# Fitting a helical minibinder to a winged helix-turn-helix regulator

A protein surface that mixes exposed hydrocarbon, backbone groups and charges poses a chemical problem: a binder has to cover the nonpolar parts while replacing the water it strips from the polar ones. The target here, a winged helix-turn-helix transcriptional regulator from Bacillota, offered such a surface to an 87-residue minibinder. No binder was made or assayed; all structures and binding effects were computed.

Target sequence: MNTEEAQCPIETTLRMINGKWKLRIIKELLHSNIRFGQILKNIPDISPKVLSQQLKEMEEDGIIERIVISEMPPNVEYVLTDMGESLLNVFKEIKRWGMFNLLNYEKKSVKCLQCRQCQDTKYNC

Starting binder: SMREEFNALLRRYDELMREIEELMREMERRGASPKLRRNAQNLYMLVAKMRRIAERLRDEGMGEYIPDTEESLRRMQEARESNKAAM

Here is the predicted structure of the unmutated complex.
């Protein structure tokens, strides 16, 4: 994260998680460290090139950490940093807002009910 | 029970952390390279972090995530063996 001349904390935070892929990658890291190949399996529509670029950006922003834990064979794991983990509370509030404001039982257009993350009542969905 | 399963997992993380600490002590005694020692330290810190996450999941009652933590534990155990072999 660039600490020089930050303009708005909200805008800066949203930029760090913006785009099609970063929230999905964060979701994969919520409960475990994970290897590059496993992320590809879990997000099958992302290409390896795009995933590599996304992970690099997220590491530069301080949200994730790339950790080498052995060399023979090379073993690299990705994990949320403490800053990245603190985004869980932001995620919870965004989801709560979306559940309240974007769900419409009468229209039956609720996509969140098909999402595994939103079926977890432990987060007050 | 789900709580008992998490408690068993926490004990396995604790055991692995102790094993990695012994490995790091052996690396110090044998004068292992800074890179090898750094990798072992990284592994210890990752296992400690995963233990913290598992403890949080236990306290929040999220037993559905136990299989993912089991796979992670196996990978970290493999990394310990790889670090030991590289010494």
């Amino acid at each position: 994260m660039n600490t020089e001349e930050a303009q708005c904390p909200i805008e800066t935070t949203l930029r760090m998680i913006n785009g099609k892929w970063k929230l999905r990658i964060i979701k994969e890291l919520l409960h475990s460290n994970i290897r590059f190949g496993q992320i590809l399996k879990n997000i099958p529509d992302i290409s390896p090139k795009v995933l590599s670029q996304q992970l690099k950006e997220m590491e530069e922003d301080g949200i994730i950490e790339r950790i080498v834990i052995s060399e023979m064979p090379p073993n690299v794991e990705y994990v949320l940093t403490d800053m990245g983990e603190s985004l869980l509370n932001v995620f919870k509030e965004i989801k709560r807002w979306g559940m309240f404001n974007l769900l419409n039982y009468e229209k039956k257009s609720v996509k969140c009910l098909q999402c595994r993350q939103c079926q977890d009542t432990k987060y007050n969905c | 029970s789900m709580r008992e399963e998490f408690n068993a997992l926490l004990r396995r993380y604790d055991e692995l952390m102790r094993e990695i600490e012994e490995l790091m002590r052996e690396m110090e005694r044998r004068g292992a390279s800074p890179k090898l020692r750094r990798n072992a330290q990284n592994l210890y810190m990752l296992v400690a972090k995963m233990r913290r996450i598992a403890e949080r999941l236990r306290d929040e009652g999220m037993g559905e995530y136990i299989p993912d933590t089991e796979e992670s534990l196996r990978r970290m155990q493999e990394a310990r063996e790889s670090n030991k072999a590289a010494m």

The binder's second and third helices lay across the target's strands, which carried Ile67, Ile69 and Val79. Around these stood a polar loop, His31 to Asn33, and the acidic helix residues Asp82 and Glu85. Every mutation was made in the binder, on the best design so far, called the incumbent.

## The ends of the interface

Round 1 changed leucine 57 to histidine and alanine 79 to lysine. The leucine had rested against the target's His31, and the alanine against its Ile69. With both in place, the binder was predicted to underperform the starting design by far, and no reliable complex emerged. A long, charged lysine may have fitted poorly beside isoleucine, but the histidine could also have contributed.

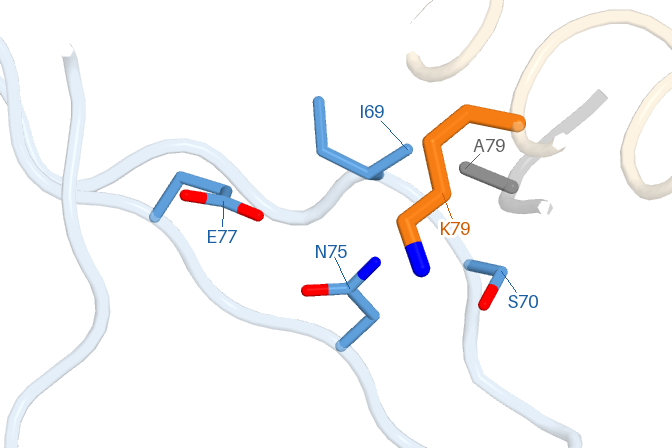
Alanine 79 to lysine near the target's Ile69 and Glu77, with the old side chain gray, the new one orange and target residues blue. Each close-up shows one of several predicted models, with close polar atoms joined by dashes; only those that persist from model to model count as bonds in the text.

Round 2 changed threonine 69 to tyrosine and serine 82 to asparagine. The threonine had grazed the target's His31, while the serine hydrogen-bonded to its Met72 backbone. The pair was predicted to benefit binding and entered the incumbent. Asn82 leaned on the target's Pro73, but Tyr69 found no lasting partner. The binder also lost its polar bonds to the target's Glu71 and the contact between Leu46 and the target's Val79, so the contacts did not readily explain the gain.

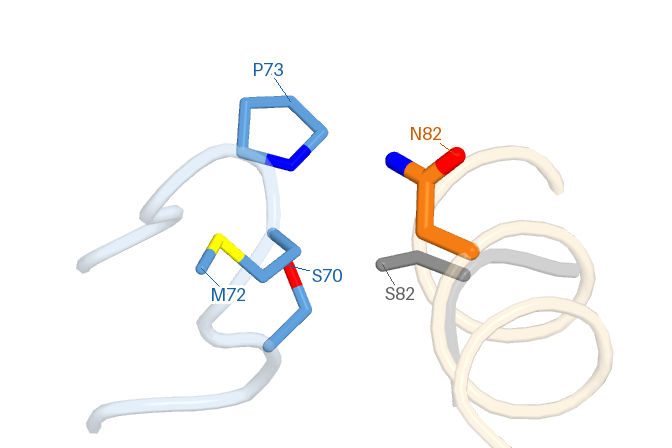
Serine 82 to asparagine beside the target's Ser70, Met72 and Pro73.

## Helix 2 along the target's strands

Round 3 changed only asparagine 39 to leucine, where the asparagine had lain against the target's Ile69 and Ser70. The modelled hold on the target loosened sharply, leaving no dependable binding geometry. Leucine resembles asparagine in size and would seem a natural neighbor for isoleucine, so the loss had no clear explanation. Added hydrophobicity alone was evidently insufficient.

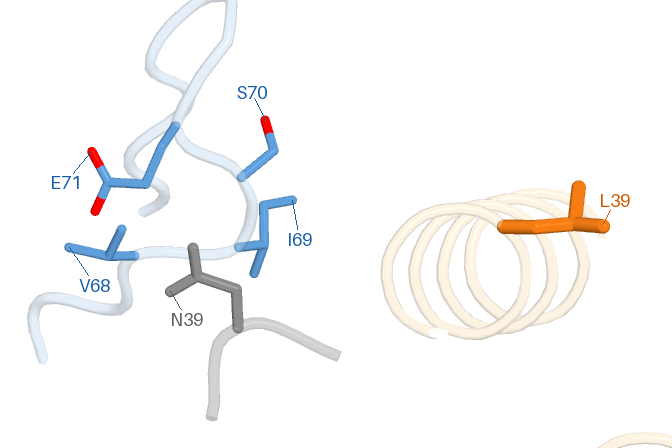
Asparagine 39 to leucine, overlaid on the incumbent's pose beside target residues Val68 to Glu71.

Round 4 changed lysine 49 to alanine and arginine 56 to tyrosine. The lysine had lain along the target's Val79, hydrogen-bonded to its Leu80 backbone and formed salt bridges with its Asp82 and Glu85. The arginine had also paired with Glu85. The modelled variant was seemingly a much weaker binder and could not be placed with confidence. Removing positive charge opposite an acidic patch was a plausible cause, though the two mutations could not be separated.

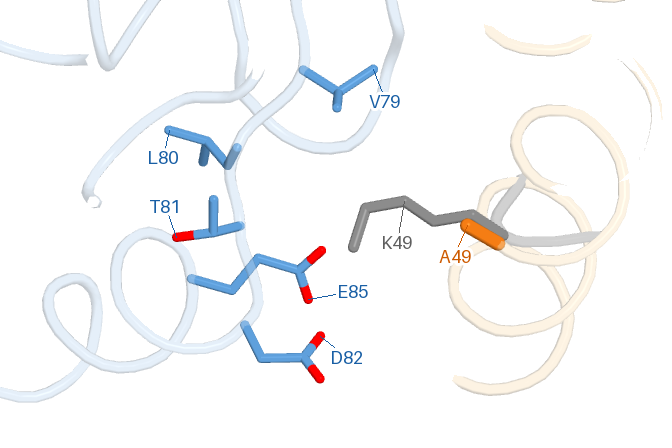
Lysine 49 to alanine, overlaid on the incumbent's pose near the target's Val79, Leu80, Asp82 and Glu85.

Round 5 changed leucine 43 to methionine and serine 72 to aspartate. The leucine had touched the target's Ile69, and the serine had hydrogen-bonded to its Asn33. Predicted affinity fell steeply. Met43 still met Ile69, Asp72 bonded to the target's Ser32 instead, and several contacts appeared elsewhere. The cost may have come from desolvating a carboxylate or immobilizing a flexible methionine.

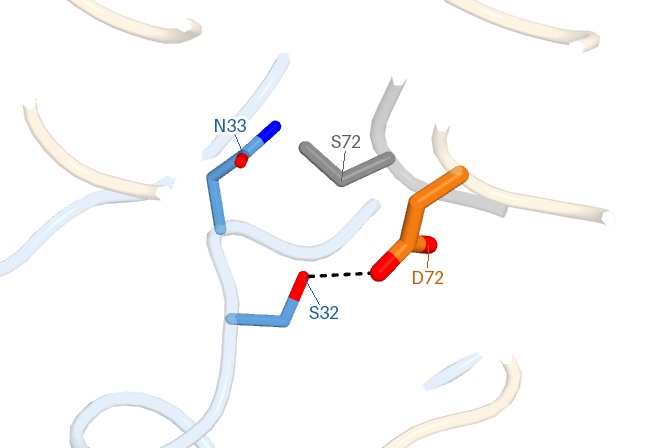
Serine 72 to aspartate beside the target's Ser32 and Asn33.

Round 6 changed asparagine 39 to tyrosine, lysine 49 to histidine, proline 67 to methionine and asparagine 82 to phenylalanine. On the target, the old residues had engaged Ile69 and Ser70, the acidic patch, Ser32 and Pro73, respectively. This binder was predicted to underperform the incumbent. Tyr39 spread across target residues Val68 to Glu71 and Phe82 kept the Pro73 contact, but Met67 lost touch. His49, shorter than lysine and mostly neutral, made no salt bridges, which may have outweighed the tyrosine's broader coverage.

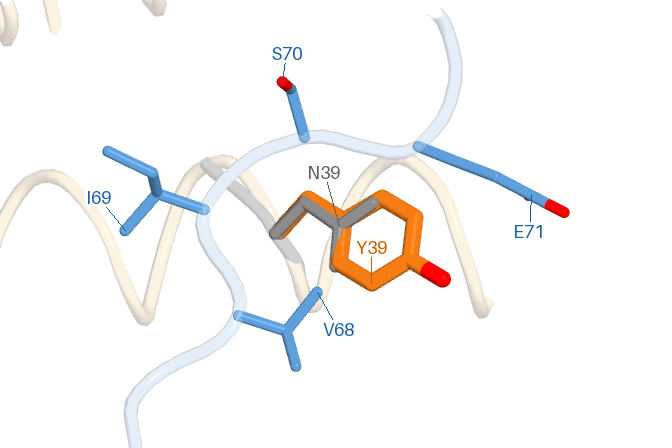
Asparagine 39 to tyrosine beside target residues Val68 to Glu71.

Round 7 changed leucine 43 to phenylalanine, lysine 49 to tyrosine, proline 67 to phenylalanine and alanine 79 to leucine. Leu43 and Ala79 had flanked the target's Ile69, Lys49 had bridged its acids, and Pro67 had met its Ser32. The set was predicted to be highly detrimental, with no credible docked arrangement. Crowding and the lost charge were both possible causes.

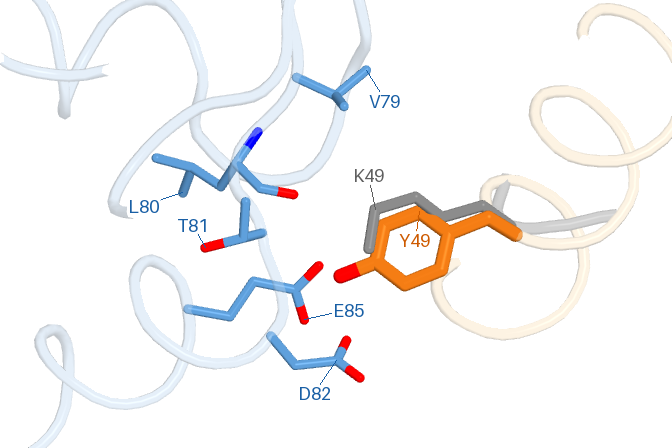
Lysine 49 to tyrosine, overlaid on the incumbent's pose near the target's Val79, Asp82 and Glu85.

## Helix 3 and the polar loop

Round 8 changed proline 67 to glutamate alone, removing the ring that had sat against the target's Ser32. The computed hold loosened greatly, and the binder's placement became uncertain. Proline restricts the backbone and offers a compact nonpolar surface, so it may have shaped this part of helix 3 in a way other residues could not.

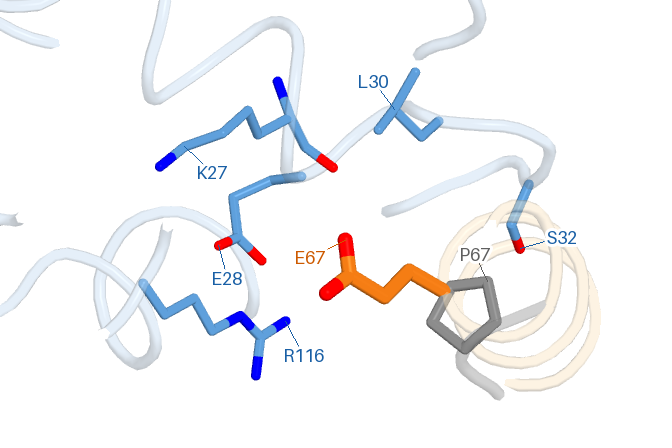
Proline 67 to glutamate, overlaid on the incumbent's pose near the target's Glu28, Ser32 and Arg116.

Round 9 changed serine 72 to aspartate and arginine 75 to phenylalanine. Both old residues had hydrogen-bonded to the target's Asn33, the arginine through that residue's backbone. The arginine had also paired with the target's Glu77 and lain against its Arg35, despite their like charges. In the model, the variant seemed far weaker and had no well-defined bound position. Neither replacement side chain could donate a hydrogen bond, which probably suited this loop poorly.

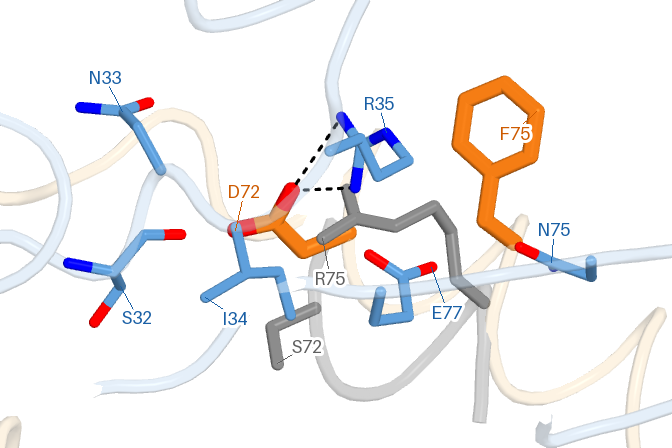
Arginine 75 to phenylalanine and serine 72 to aspartate near the target's Asn33, Arg35 and Glu77.

Round 10 changed asparagine 7 to aspartate, tyrosine 65 to phenylalanine, arginine 75 to lysine and asparagine 83 to leucine. Asn7 had made no regular contact, Tyr65 had brushed the target's His31, and Arg75 had linked its Asn33 and Glu77. Asn83 had bonded to the target's Ile69 backbone and touched its Ser70. Predicted affinity slipped. Phe65 settled against His31 and Asp7 stayed clear, while Lys75 disengaged and Leu83 only skimmed Ile69. The lost polar bonds were the likeliest explanation.

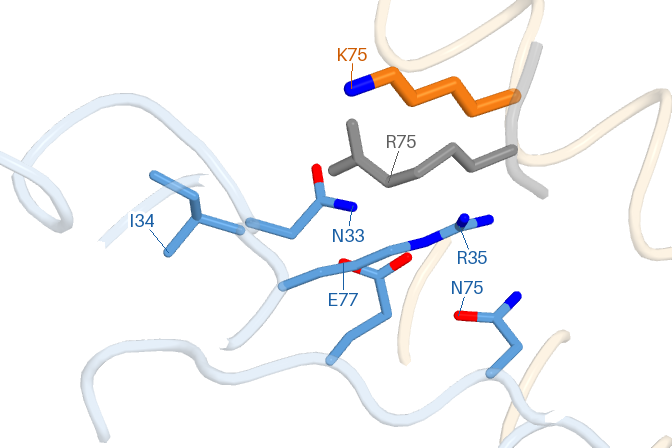
Arginine 75 to lysine near the target's Asn33, Arg35 and Glu77.

Round 11 changed asparagine 39 to alanine, opposite the target's Ile69 and Ser70, and again arginine 75 to lysine, opposite its Asn33 and Glu77. The binder was predicted to fall short of the incumbent. Ala39 kept the asparagine's neighbors, and Lys75 reached the Asn33 backbone but not Glu77. Lysine perhaps could not span as many partners as arginine's broad guanidinium group, although it was never tried alone.

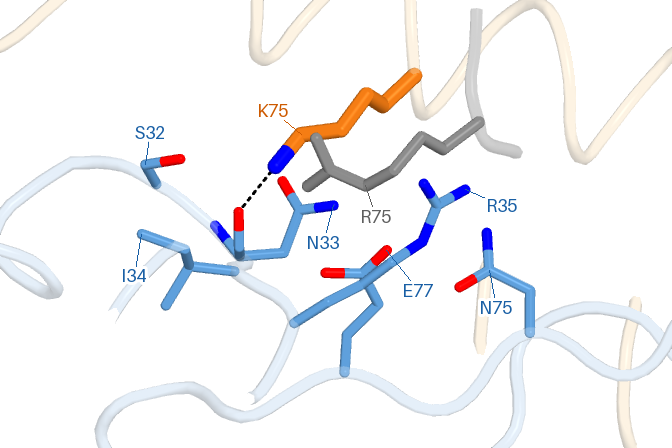
Arginine 75 to lysine beside target residues Ser32 to Arg35 and Glu77.

## The nonpolar center and the acidic patch

Round 12 changed leucine 43 to lysine, lysine 49 to valine, leucine 57 to methionine and proline 67 to lysine. These positions had contacted the target's Ile69, acidic patch, His31 and Ser32, respectively. The combination was predicted to harm binding severely and yielded no trustworthy complex. It put charge against hydrocarbon and hydrocarbon against charge, and either mismatch could have contributed.

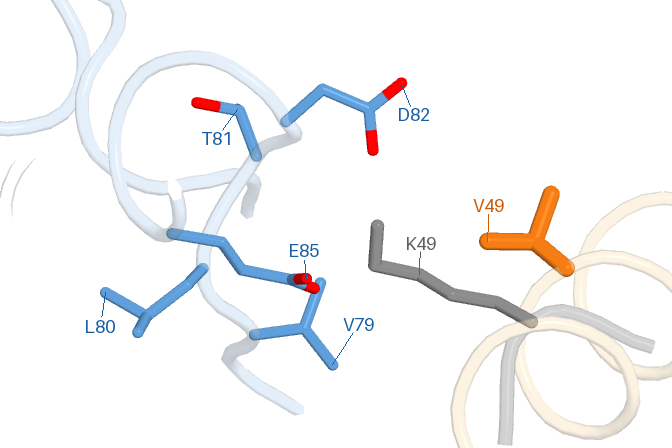
Lysine 49 to valine, overlaid on the incumbent's pose near the target's Val79, Asp82 and Glu85.

Round 13 changed lysine 35 to glutamine, asparagine 39 to histidine, leucine 46 to valine and glutamate 71 to glycine. On the target, Lys35 had touched Glu71, Asn39 had touched Ile69 and Ser70, and Leu46 had touched Asn33, Ile69 and Glu77. The binder's own Glu71 had no consistent partner. The predicted hold loosened markedly. His39 covered target residues Val68 to Glu71, but Gln35 drew back, and Val46 exchanged Ile69 and Glu77 for the target's Ile67 and Val79. Shortening a central side chain, or putting glycine in a helix, may have been costly.

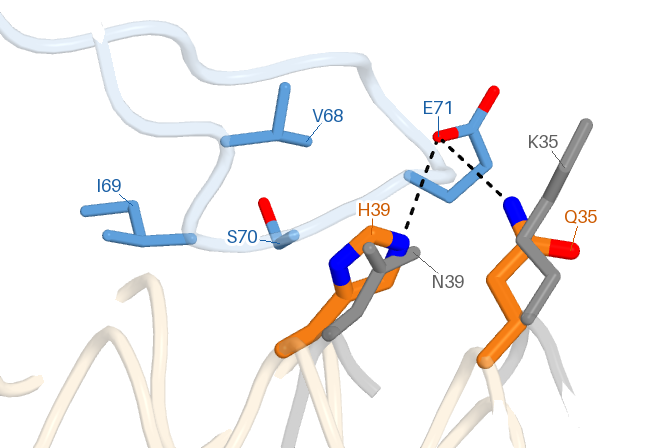
Asparagine 39 to histidine and lysine 35 to glutamine beside target residues Val68 to Glu71.

Round 14 changed only lysine 49 to arginine, at the position that had bonded to the target's Leu80 backbone, Asp82 and Glu85. The modelled variant appeared to bind more weakly. Arg49 stayed against the target's Val79 and paired with its Glu65, giving up the lysine's polar partners, while the binder's Arg52 picked up Glu85. Charge alone was therefore not enough. The backbone hydrogen bond, which no replacement was seen to retain, may have been what distinguished lysine.

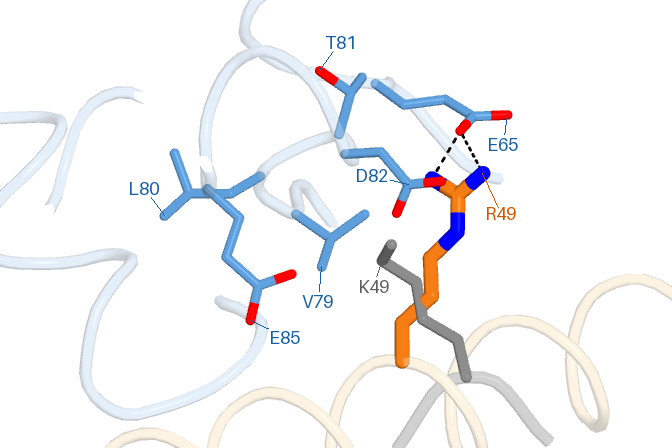
Lysine 49 to arginine among the target's Glu65, Val79, Leu80, Asp82 and Glu85.

## The rim of the site

Round 15 changed tyrosine 65 to arginine, where the ring had lightly touched the target's His31. Predicted affinity was essentially preserved, and the incumbent stayed. Arg65 hydrogen-bonded to the His31 backbone, while the binder's Arg75 parted from the target's Arg35. An exposed hydrogen bond competes with water, so this one may have added little.

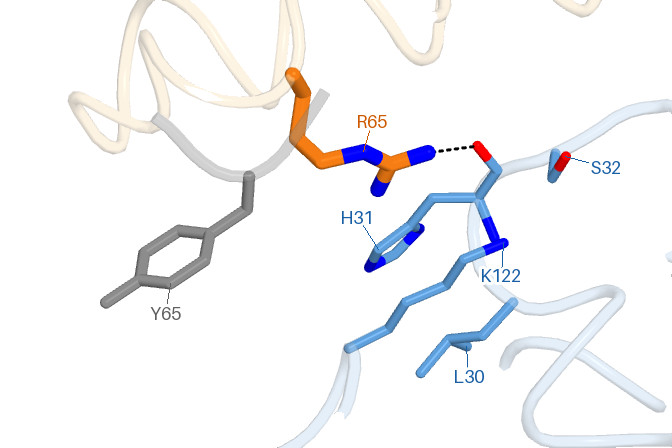
Tyrosine 65 to arginine near the target's His31 and Ser32, with the earlier binder overlaid on the new pose.

Round 16 changed the binder's glutamate 71 to arginine, at a position without a lasting target contact. The variant was predicted to outperform the incumbent and replaced it. Arg71 itself only approached a like charge, the target's Arg116. However, the binder's Asp68 now formed a salt bridge with Arg116, its Tyr65 rested against that residue, and its Tyr69 bonded to the target's His31 backbone. The benefit was probably indirect, through a resettling of helix 3.

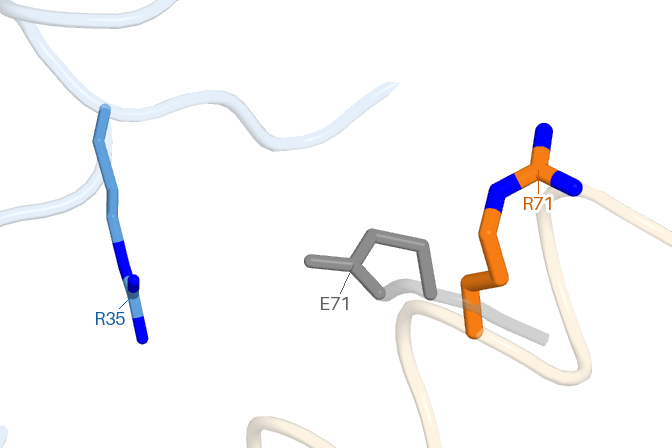
The binder's glutamate 71 to arginine, shown with the target's Arg35.

Round 17 changed tyrosine 65 to glutamine and asparagine 83 to arginine. The tyrosine had contacted the target's His31 and Arg116, and the asparagine its Ile69 backbone and Ser70. The pair was predicted to be strongly detrimental, and no convincing complex formed. Since position 65 had tolerated a change before, suspicion fell on the loss of the short backbone-binding amide at 83, though this was not isolated.

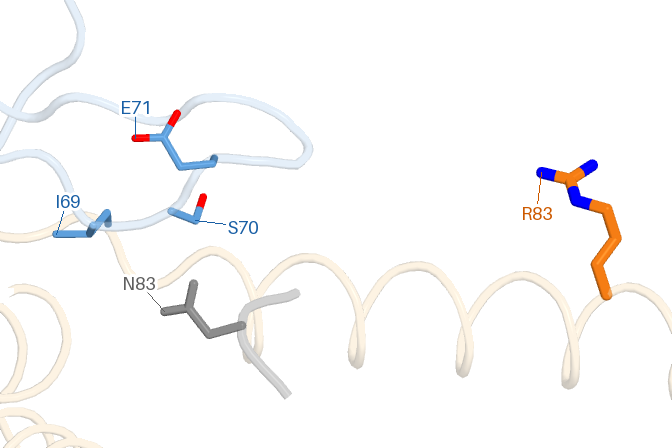
Asparagine 83 to arginine, overlaid on the incumbent's pose beside the target's Ile69, Ser70 and Glu71.

Round 18 changed asparagine 39 to valine, isoleucine 53 to phenylalanine, leucine 57 to glutamine and tyrosine 65 to asparagine. Asn39 had lain against the target's Ile69 and Ser70, and the others had all touched its His31, with Tyr65 also reaching its Arg116. The predicted hold tightened, and all four mutations were kept. Val39 covered target residues Val68 to Glu71, Phe53 lay against the target's Glu85, and Gln57 and Asn65 met His31, the latter with a hydrogen bond. The binder's Lys49 traded the target's Asp82 for its Glu65 but kept the Leu80 bond, while the binder's Arg52 took over Asp82. Compact packing on the strand and polar partners for histidine may both have helped, but no mutation could be credited individually.

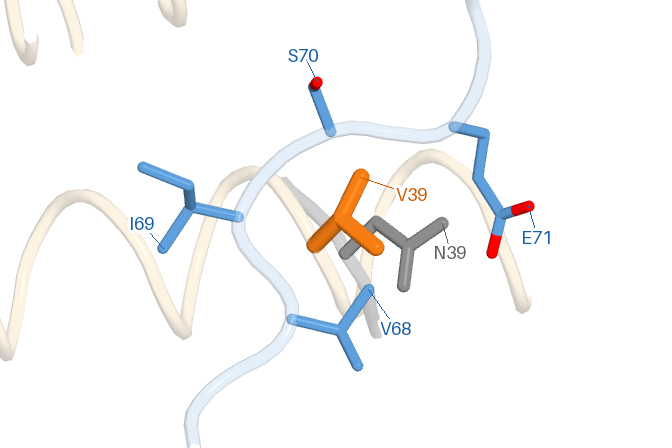
Asparagine 39 to valine beside target residues Val68 to Glu71.

## What the target asked of a binder

The best design combined the mutations of rounds 2, 16 and 18. It was predicted to bind far better than the starting design, with a confidently modelled interface.

Final binder: SMREEFNALLRRYDELMREIEELMREMERRGASPKLRRVAQNLYMLVAKMRRFAERQRDEGMGENIPDYERSLRRMQEARENNKAAM

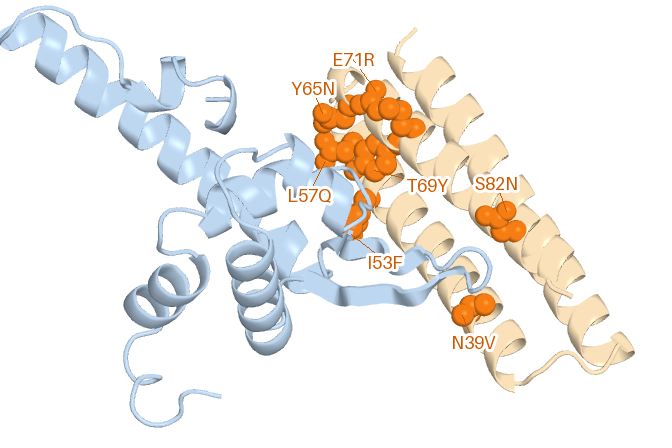
The final complex, with the target pale blue, the binder pale orange and side chains that differ from the start as orange spheres.

The predictions favored a nonpolar center around the target's Ile69, formed by the binder's Val39, Leu43, Leu46 and small Ala79. Shape seemed to matter at position 39, where valine belonged to an improved design but leucine alone was strongly disfavored. Around this center, they favored hydrogen bonds to the target's backbone: Asn42 to Val68, Lys49 to Leu80, Arg75 to Asn33 and Asn83 to Ile69.

At the edges, the favored design set Lys49, Arg52 and Arg56 against the target's Glu65, Asp82 and Glu85, and Glu60 against its Lys92. Polar groups on the binder's Gln57, Asn65, Tyr69 and Ser72 surrounded the target's His31 and Asn33, and Arg71 seemed to help indirectly.

The clearest changes to avoid, each disfavored on its own, were leucine at 39, arginine at 49 and glutamate at 67. On evidence from combined mutations, the predictions also argued against other replacements for Lys49 or Pro67, bulk or charge at 43 and 79, aspartate at 72, and giving up Arg75 or Asn83.